# An antibody Fv against an Enterocloster HPr domain-containing protein

The starting design is an antibody Fv that sits across helix and strand surfaces of an HPr domain-containing protein from Enterocloster.

Target sequence: MIKSAFSASDNQTLYRNQMKLLIQTGCKYSCRVTVDLAGRRFNAKSMMHIGDIKAGDRFELLFDGEDEIRALEEYSRVLETD

Starting design: VH: QVQLQESGPGLVKPSETLSLTCTVSGFSVSNYRWHWVRQAPGKGLEWLGVIKKSGKTYYNTPFTSRLTISVDTSKNQFSLKLSSVTAADTAVYYCARQQHLTFDHWGQGTLVTVSS VL: EIVLTQSPDFQSVTPKEKVTITCRASQSATSRFHWYQQKPDQSPKLLIKHAYALVSGIPSRFSGSGSGTDFTLTINSLEAEDAATYYCQQDDEYPFTFGQGTKLEIK

In silico complex, binder last:
Amino acid sequence: MIKSAFSASDNQTLYRNQMKLLIQTGCKYSCRVTVDLAGRRFNAKSMMHIGDIKAGDRFELLFDGEDEIRALEEYSRVLETD
Amino acid sequence: QVQLQESGPGLVKPSETLSLTCTVSGFSVSNYRWHWVRQAPGKGLEWLGVIKKSGKTYYNTPFTSRLTISVDTSKNQFSLKLSSVTAADTAVYYCARQQHLTFDHWGQGTLVTVSS
Amino acid sequence: EIVLTQSPDFQSVTPKEKVTITCRASQSATSRFHWYQQKPDQSPKLLIKHAYALVSGIPSRFSGSGSGTDFTLTINSLEAEDAATYYCQQDDEYPFTFGQGTKLEIK
Repeated sequence: MIKSAFSASDNQTLYRNQMKLLIQTGCKYSCRVTVDLAGRRFNAKSMMHIGDIKAGDRFELLFDGEDEIRALEEYSRVLETD
Repeated sequence: QVQLQESGPGLVKPSETLSLTCTVSGFSVSNYRWHWVRQAPGKGLEWLGVIKKSGKTYYNTPFTSRLTISVDTSKNQFSLKLSSVTAADTAVYYCARQQHLTFDHWGQGTLVTVSS
Repeated sequence: EIVLTQSPDFQSVTPKEKVTITCRASQSATSRFHWYQQKPDQSPKLLIKHAYALVSGIPSRFSGSGSGTDFTLTINSLEAEDAATYYCQQDDEYPFTFGQGTKLEIK
């Protein structure tokens, strides 16, 4: 299991795209992808709690499975705005 | 293949500005994050700062008032300026590319000596 | 700022022995921890990324482990060519920081 920190953009257009990519990217990988938002944990591959992440929030992603390194690196690419 | 080459004066006088350039080959300088790292003789690695794709910079705390990192896209280069140098700034200076969250390519390093 | 403290600072090691180098973070960090090898008069070379992921082309005798505040680089069966200085590094938050280094020499 590995984890990395991420930030949701303050820009509403970029933020909405990031939330869309957060789910879409997870669906490419077999590993478990968990959001940790201020100690609350939920499935990154599900839309259930994605709305809890607000623009400007810092959160963590936890990756657990055979492809966890590839998943971490892909998430870093697609969620990176700069 | 990515190649990084540091260049600049090997000798700088105290109180003057140290100026170095990193020439990038194989990739566009505008597509990556670029870092400067230094190493005083016989000492460890010290991260100086980064310039991001947008031109936004972050500098290590001791250098925030003296360090400027910039990009010249027309020459495919990025640079470092460190003002008001002292003997404590004598070091080998490395430029580095950040790829996949790590420093995957480094220049060969250039020694800069601060001496009268 | 995350301060990284390596142990030991220096170790003289017999070939084929197991070597363990530790890196302690001043606060809990994510898996954004990396290990570099630097031989004399050379640039640093990435060995281990993301705490444990071995970089392509690096010998399998190198391994990484750890989480939170405690990270370890292990060299199983040390080779003469492994004489170098080793650095841990974090990029979890700015400023990025390195450990002070661990110099390995061959007896």

Numbering is sequential along each chain. In VL, CDR-L1 lies along the target strand at Ile2 to Ser4, CDR-L2 covers the helix from Glu68 to Glu73, and CDR-L3 reaches Arg58. In VH, CDR-H3 rests on the helix, while CDR-H1 and CDR-H2 meet the target's acidic tail at Glu80 and Asp82. All structures and binding outcomes here are computed, not measured.

## The acidic tail and the helix

Trial 1. Would valine in place of VH Lys53 and proline in place of VH His100 be worth keeping?

Prediction: Yes, modelled binding improves, and this becomes the working design. Proline rests against target Glu73 as histidine did, while valine gives up a backbone hydrogen bond to target Asp82. Contacts with the tail rearrange, with VH Lys52 gaining a salt bridge to target Glu80. Neither mutation can be credited alone.

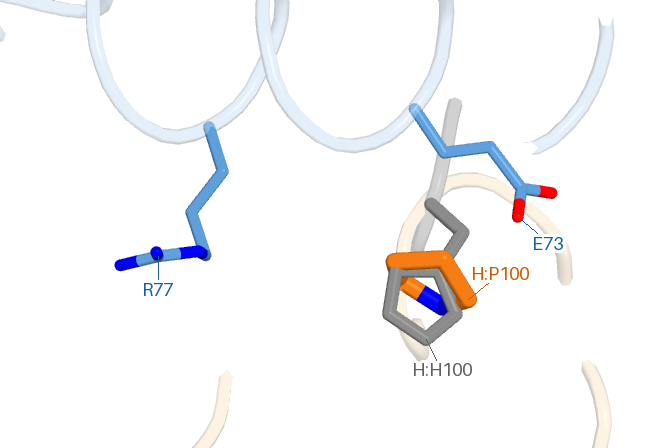
Proline (orange) in place of VH His100 (gray), with target Glu73 and Arg77 in blue. The close-ups each come from a single predicted structure, whose polar contacts are dashed; the text goes by what most predictions agree on, which may be fewer bonds.

Trial 2. Do tyrosine in place of VH Arg33 and serine in place of VL His50 make a weaker binder?

Prediction: Yes, a far weaker one is expected, and both are dropped. Arginine formed a salt bridge with target Glu80, and histidine touched target Ile69 and hydrogen-bonded to Glu73. The variant cannot be placed reliably, so its contacts are unknown. Losing the charge, the ring or both may be responsible.

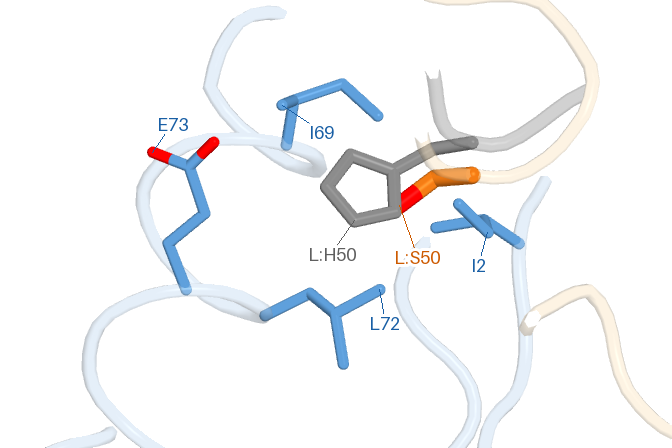
Serine in place of VL His50, with target Ile2, Ile69, Leu72 and Glu73.

Trial 3. What is the net effect of alanine in place of VL Lys49?

Prediction: A large loss in computed binding, so lysine stays. This framework residue forms a salt bridge with target Glu73, whereas the short, neutral alanine makes no lasting contact. The charge pair appears important, even though it comes from outside the CDRs.

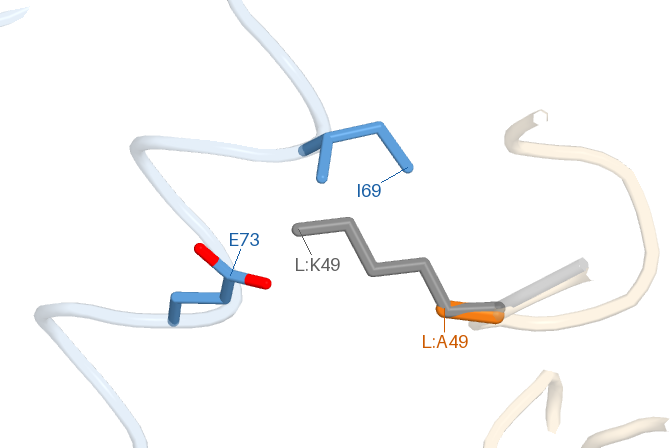
Alanine in place of VL Lys49, with target Ile69 and Glu73.

## Where the first strand meets the helix

Trial 4. If leucine were put in place of VL Ala29, would it be worth keeping?

Prediction: Yes, predicted binding improves, and leucine joins the working design. Both residues only graze target Lys3, so direct contact does not explain the gain. VL Thr30 now reaches target Glu60 and VL His50 reaches target Leu72, which suggests a small shift in how VL sits.

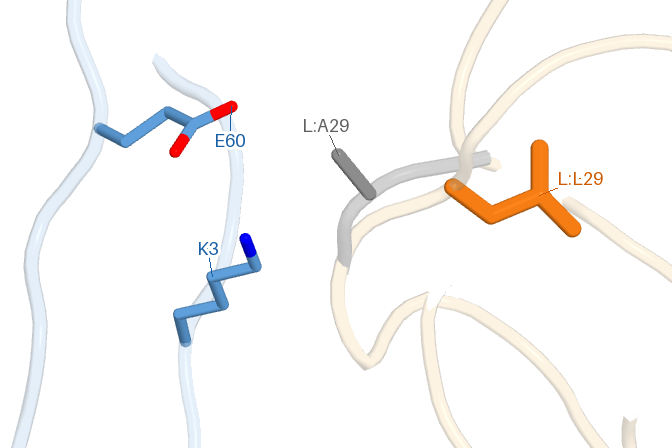
Leucine in place of VL Ala29, with target Lys3 and Glu60.

Trial 5. Does arginine in place of VL His50 weaken the binder?

Prediction: Yes, modelled binding is far weaker, and histidine stays. Its ring fits among target Ile2, Ile69 and Leu72 while hydrogen-bonding to Glu73. No dependable arrangement emerges with arginine. Since the serine variant also fared poorly, this partly hydrophobic site may need a compact ring more than a positive charge.

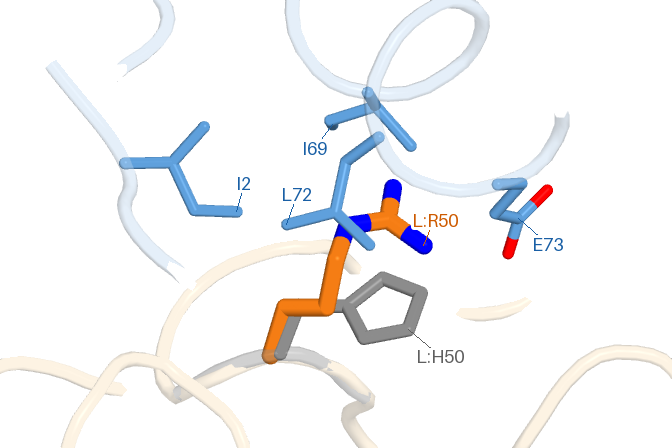
Arginine in place of VL His50, laid onto the earlier design's pose, with target Ile2, Ile69, Leu72 and Glu73.

Trial 6. What is the net effect of serine in place of VL Thr30 and valine in place of VL Ala53?

Prediction: Essentially none on computed binding, and the working design stands. Serine keeps threonine's contact with target Lys3 and Ser4, but trades packing against Ala5 and Glu60 for a hydrogen bond to the Ala5 backbone. Valine leans on target Ile69 as alanine did. These conservative mutations seem tolerated together.

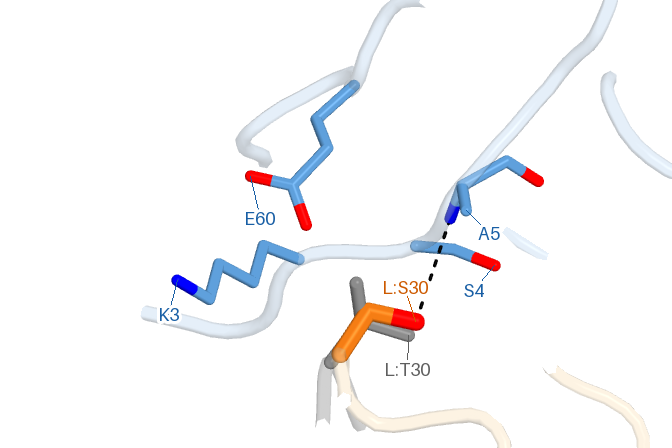
Serine in place of VL Thr30, with target Lys3, Ser4, Ala5 and Glu60.

Trial 7. Would histidine in place of VH Gln99 and asparagine in place of VL Ser31 be worth adopting?

Prediction: Not especially; expected binding barely changes, and neither is kept. Glutamine only brushed target Arg77, and histidine finds no stable partner. Asparagine preserves serine's contact with target Ile2 and its hydrogen bonds to the Lys3 backbone, which fits the similar outcome.

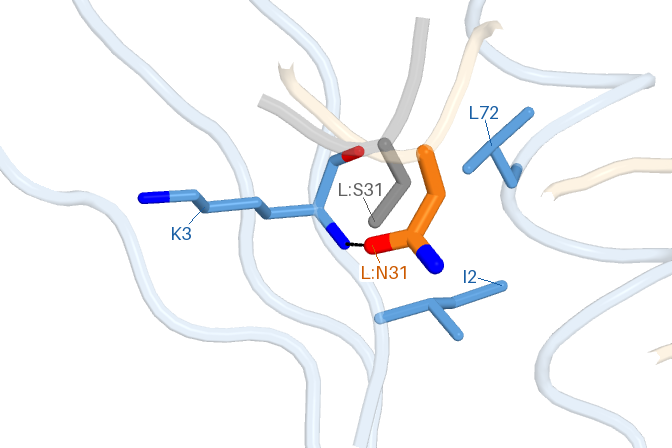
Asparagine in place of VL Ser31, with target Ile2, Lys3 and Leu72.

Trial 8. Is the binder weaker with tyrosine in place of VL Leu29 and arginine in place of VL Tyr52?

Prediction: Yes, much weaker in the model, so both are set aside. The new tyrosine adds a backbone hydrogen bond to target Lys3. Arginine turns a hydrogen bond with target Glu68 into a salt bridge, but loses the old ring's contact with Ile2 and Ile69. Uncovering that hydrophobic patch is a plausible cause, though extra bulk at VL position 29 could contribute.

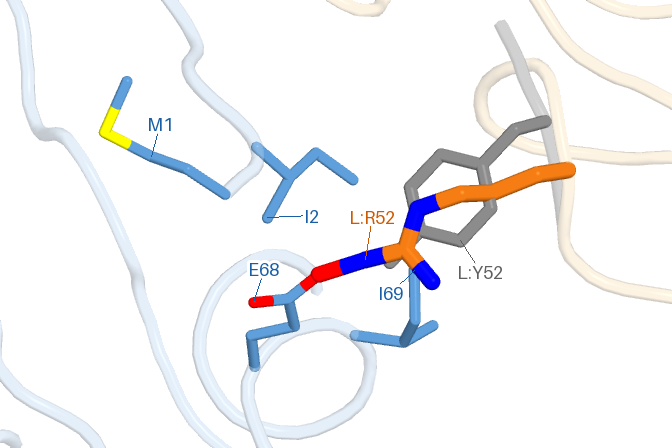
Arginine in place of VL Tyr52, with target Met1, Ile2, Glu68 and Ile69.

Trial 9. What is the net effect of tryptophan in place of VL Arg32 and isoleucine in place of VL Tyr52?

Prediction: A large loss in modelled binding, and neither is carried forward. Arginine hydrogen-bonded to target Ser4, while tyrosine covered target Ile2 and Ile69 and bonded to Glu68. The variant's position on the target is uncertain. The more hydrophobic replacements may fail to supply those polar contacts, but their effects cannot be separated.

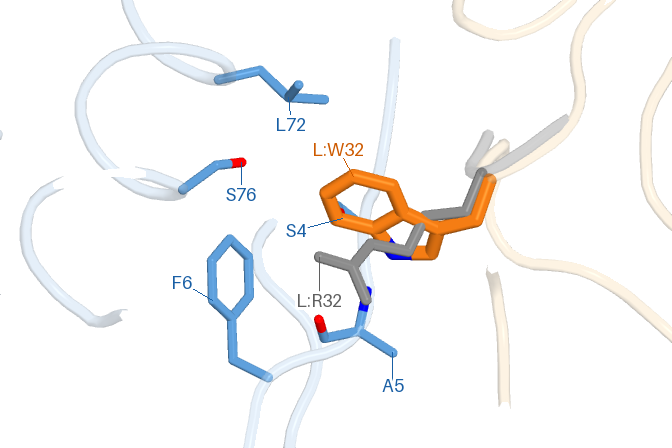
Tryptophan in place of VL Arg32, laid onto the earlier design's pose, with target Ser4, Ala5, Phe6, Leu72 and Ser76.

## The CDR3 loops and CDR-L1

Trial 10. Would leucine in place of VH Pro100 and phenylalanine in place of VL Tyr94 be worth keeping?

Prediction: Not especially; computed binding is about the same, and the working design is unchanged. Leucine meets target Glu73 as proline does, and neither aromatic residue at VL position 94 steadily engages the target. Proline's rigidity therefore seems dispensable.

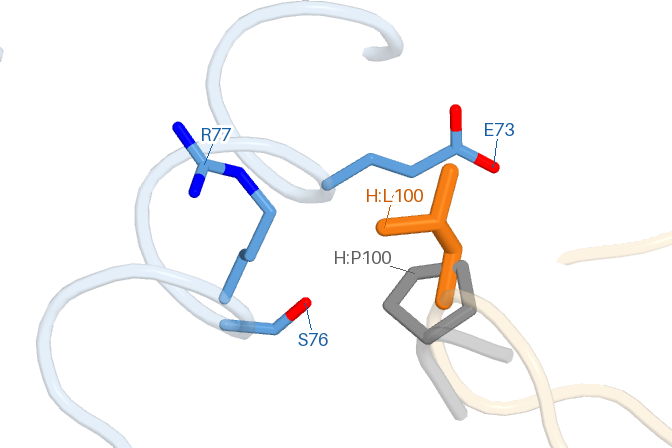
Leucine in place of VH Pro100, with target Glu73, Ser76 and Arg77.

Trial 11. Does aspartate in place of VL Ser31 make a weaker binder?

Prediction: No, it is expected to be stronger, and aspartate enters the working design. It keeps the contact with target Ile2 and the hydrogen bonds to the Lys3 backbone. Elsewhere, VL Thr30 gains a hydrogen bond to target Ala5, VL Arg32 a salt bridge to target Glu80, and VL Asp92 a backbone hydrogen bond to target Arg58. The asparagine variant showed no gain, so a negative charge near target Lys3 may be what helps.

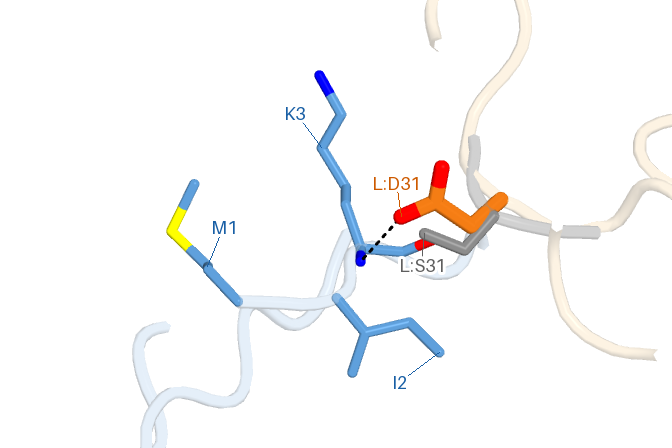
Aspartate in place of VL Ser31, with target Met1, Ile2 and Lys3.

Trial 12. What is the net effect of glycine in place of VL Asp92?

Prediction: A loss in predicted binding, so aspartate remains. It held target Arg58 through a salt bridge and a backbone hydrogen bond, and glycine maintains neither. The missing charge probably matters, and glycine may also loosen CDR-L3.

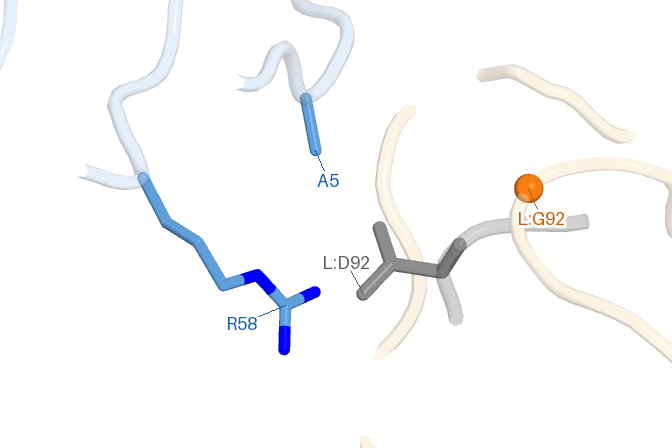
Glycine in place of VL Asp92, with target Ala5 and Arg58.

Trial 13. If leucine were put in place of VL Arg32, would it be worth keeping?

Prediction: No, modelled binding declines sharply, and arginine stays. In the working design it lies against target Ala5, hydrogen-bonds to that residue's backbone and pairs with target Glu80. The leucine variant yields no trustworthy placement. This single mutation suggests that the site needs a long side chain able to donate hydrogen bonds.

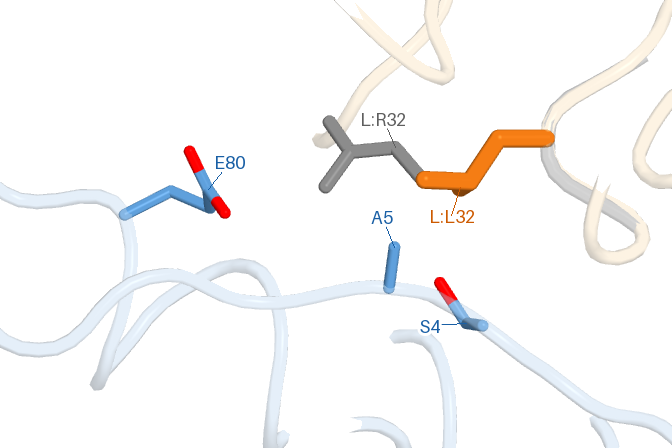
Leucine in place of VL Arg32, laid onto the earlier design's pose, with target Ser4, Ala5 and Glu80.

## Around target Arg77 and Glu80

Trial 14. Do lysine in place of VH Val53 and aspartate in place of VH Gln99 weaken the binder?

Prediction: No, computed binding is stronger, and both join the working design. Valine had no lasting contact, whereas the restored lysine forms a salt bridge with target Glu80. Aspartate forms one with target Arg77, which glutamine hardly reached. Matching these charges plausibly outweighs the lost bridge between VL Arg32 and target Glu80, though neither mutation is tested alone.

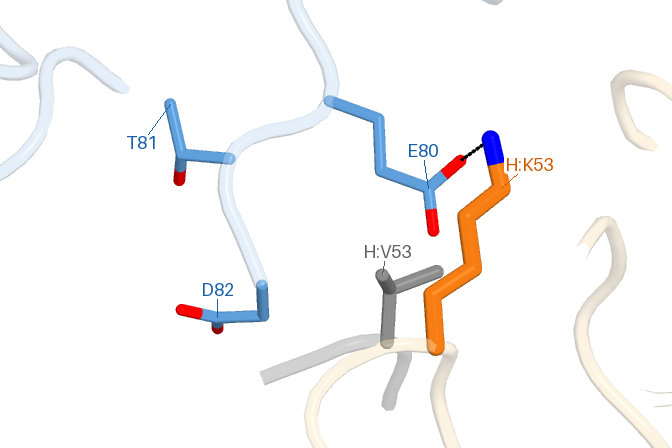
Lysine in place of VH Val53, with target Glu80, Thr81 and Asp82.

Trial 15. What is the net effect of arginine in place of VH Lys53 and leucine in place of VH Asp99?

Prediction: A loss in expected binding, and the working design stands. Arginine keeps the positive charge but only skims target Glu80, and leucine makes no sustained contact with target Arg77. The salt bridges at both positions disappear, and either loss could explain the decline.

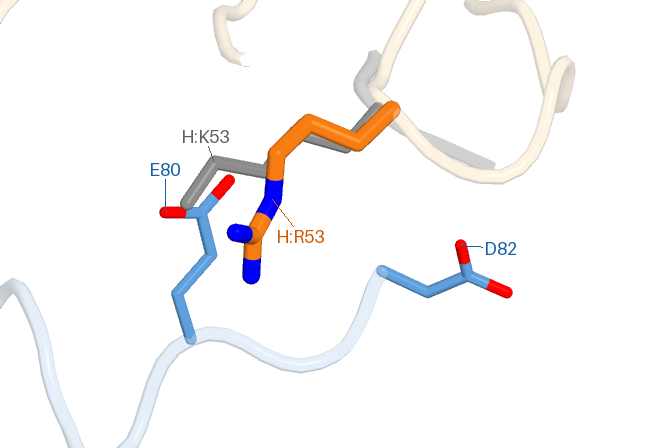
Arginine in place of VH Lys53, with target Glu80 and Asp82.

## The whole interface

The best design is that of trial 14, predicted to bind far better than the start. It carries aspartate in place of VH Gln99, proline in place of VH His100, leucine in place of VL Ala29 and aspartate in place of VL Ser31.

Best design: VH: QVQLQESGPGLVKPSETLSLTCTVSGFSVSNYRWHWVRQAPGKGLEWLGVIKKSGKTYYNTPFTSRLTISVDTSKNQFSLKLSSVTAADTAVYYCARQDPLTFDHWGQGTLVTVSS VL: EIVLTQSPDFQSVTPKEKVTITCRASQSLTDRFHWYQQKPDQSPKLLIKHAYALVSGIPSRFSGSGSGTDFTLTINSLEAEDAATYYCQQDDEYPFTFGQGTKLEIK

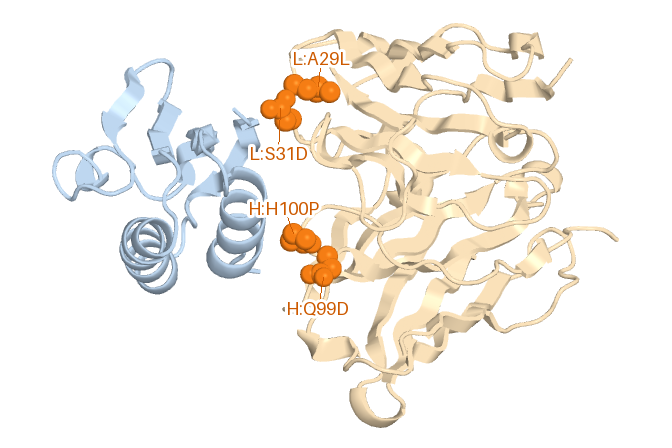
The whole final complex, with the target pale blue, the binder pale orange and side chains that differ from the start as orange spheres.

What does this target want from a binder? The predictions favor matched charges around a small hydrophobic patch. Positive side chains suit VL position 49, facing target Glu73, and VH positions 33, 52 and 53, facing the acidic tail. Aspartate suits VH position 99, opposite target Arg77. It is also preferred to glycine at VL position 92, although its contact with target Arg58 is not evident in the best design.

Over target Ile2, Ile69 and Leu72, the predictions favor rings that can also hydrogen-bond, namely VL His50 and Tyr52. Along the target's first strand they favor VL Asp31 and Arg32, with VL Leu29 perhaps helping indirectly. VH position 100 and VL positions 30, 53 and 94 appear more forgiving.

The modelled results argue against removing the charged side chain at VL position 32, 49 or 92, and against exchanging the CDR-L2 rings for arginine, even with a target glutamate close by.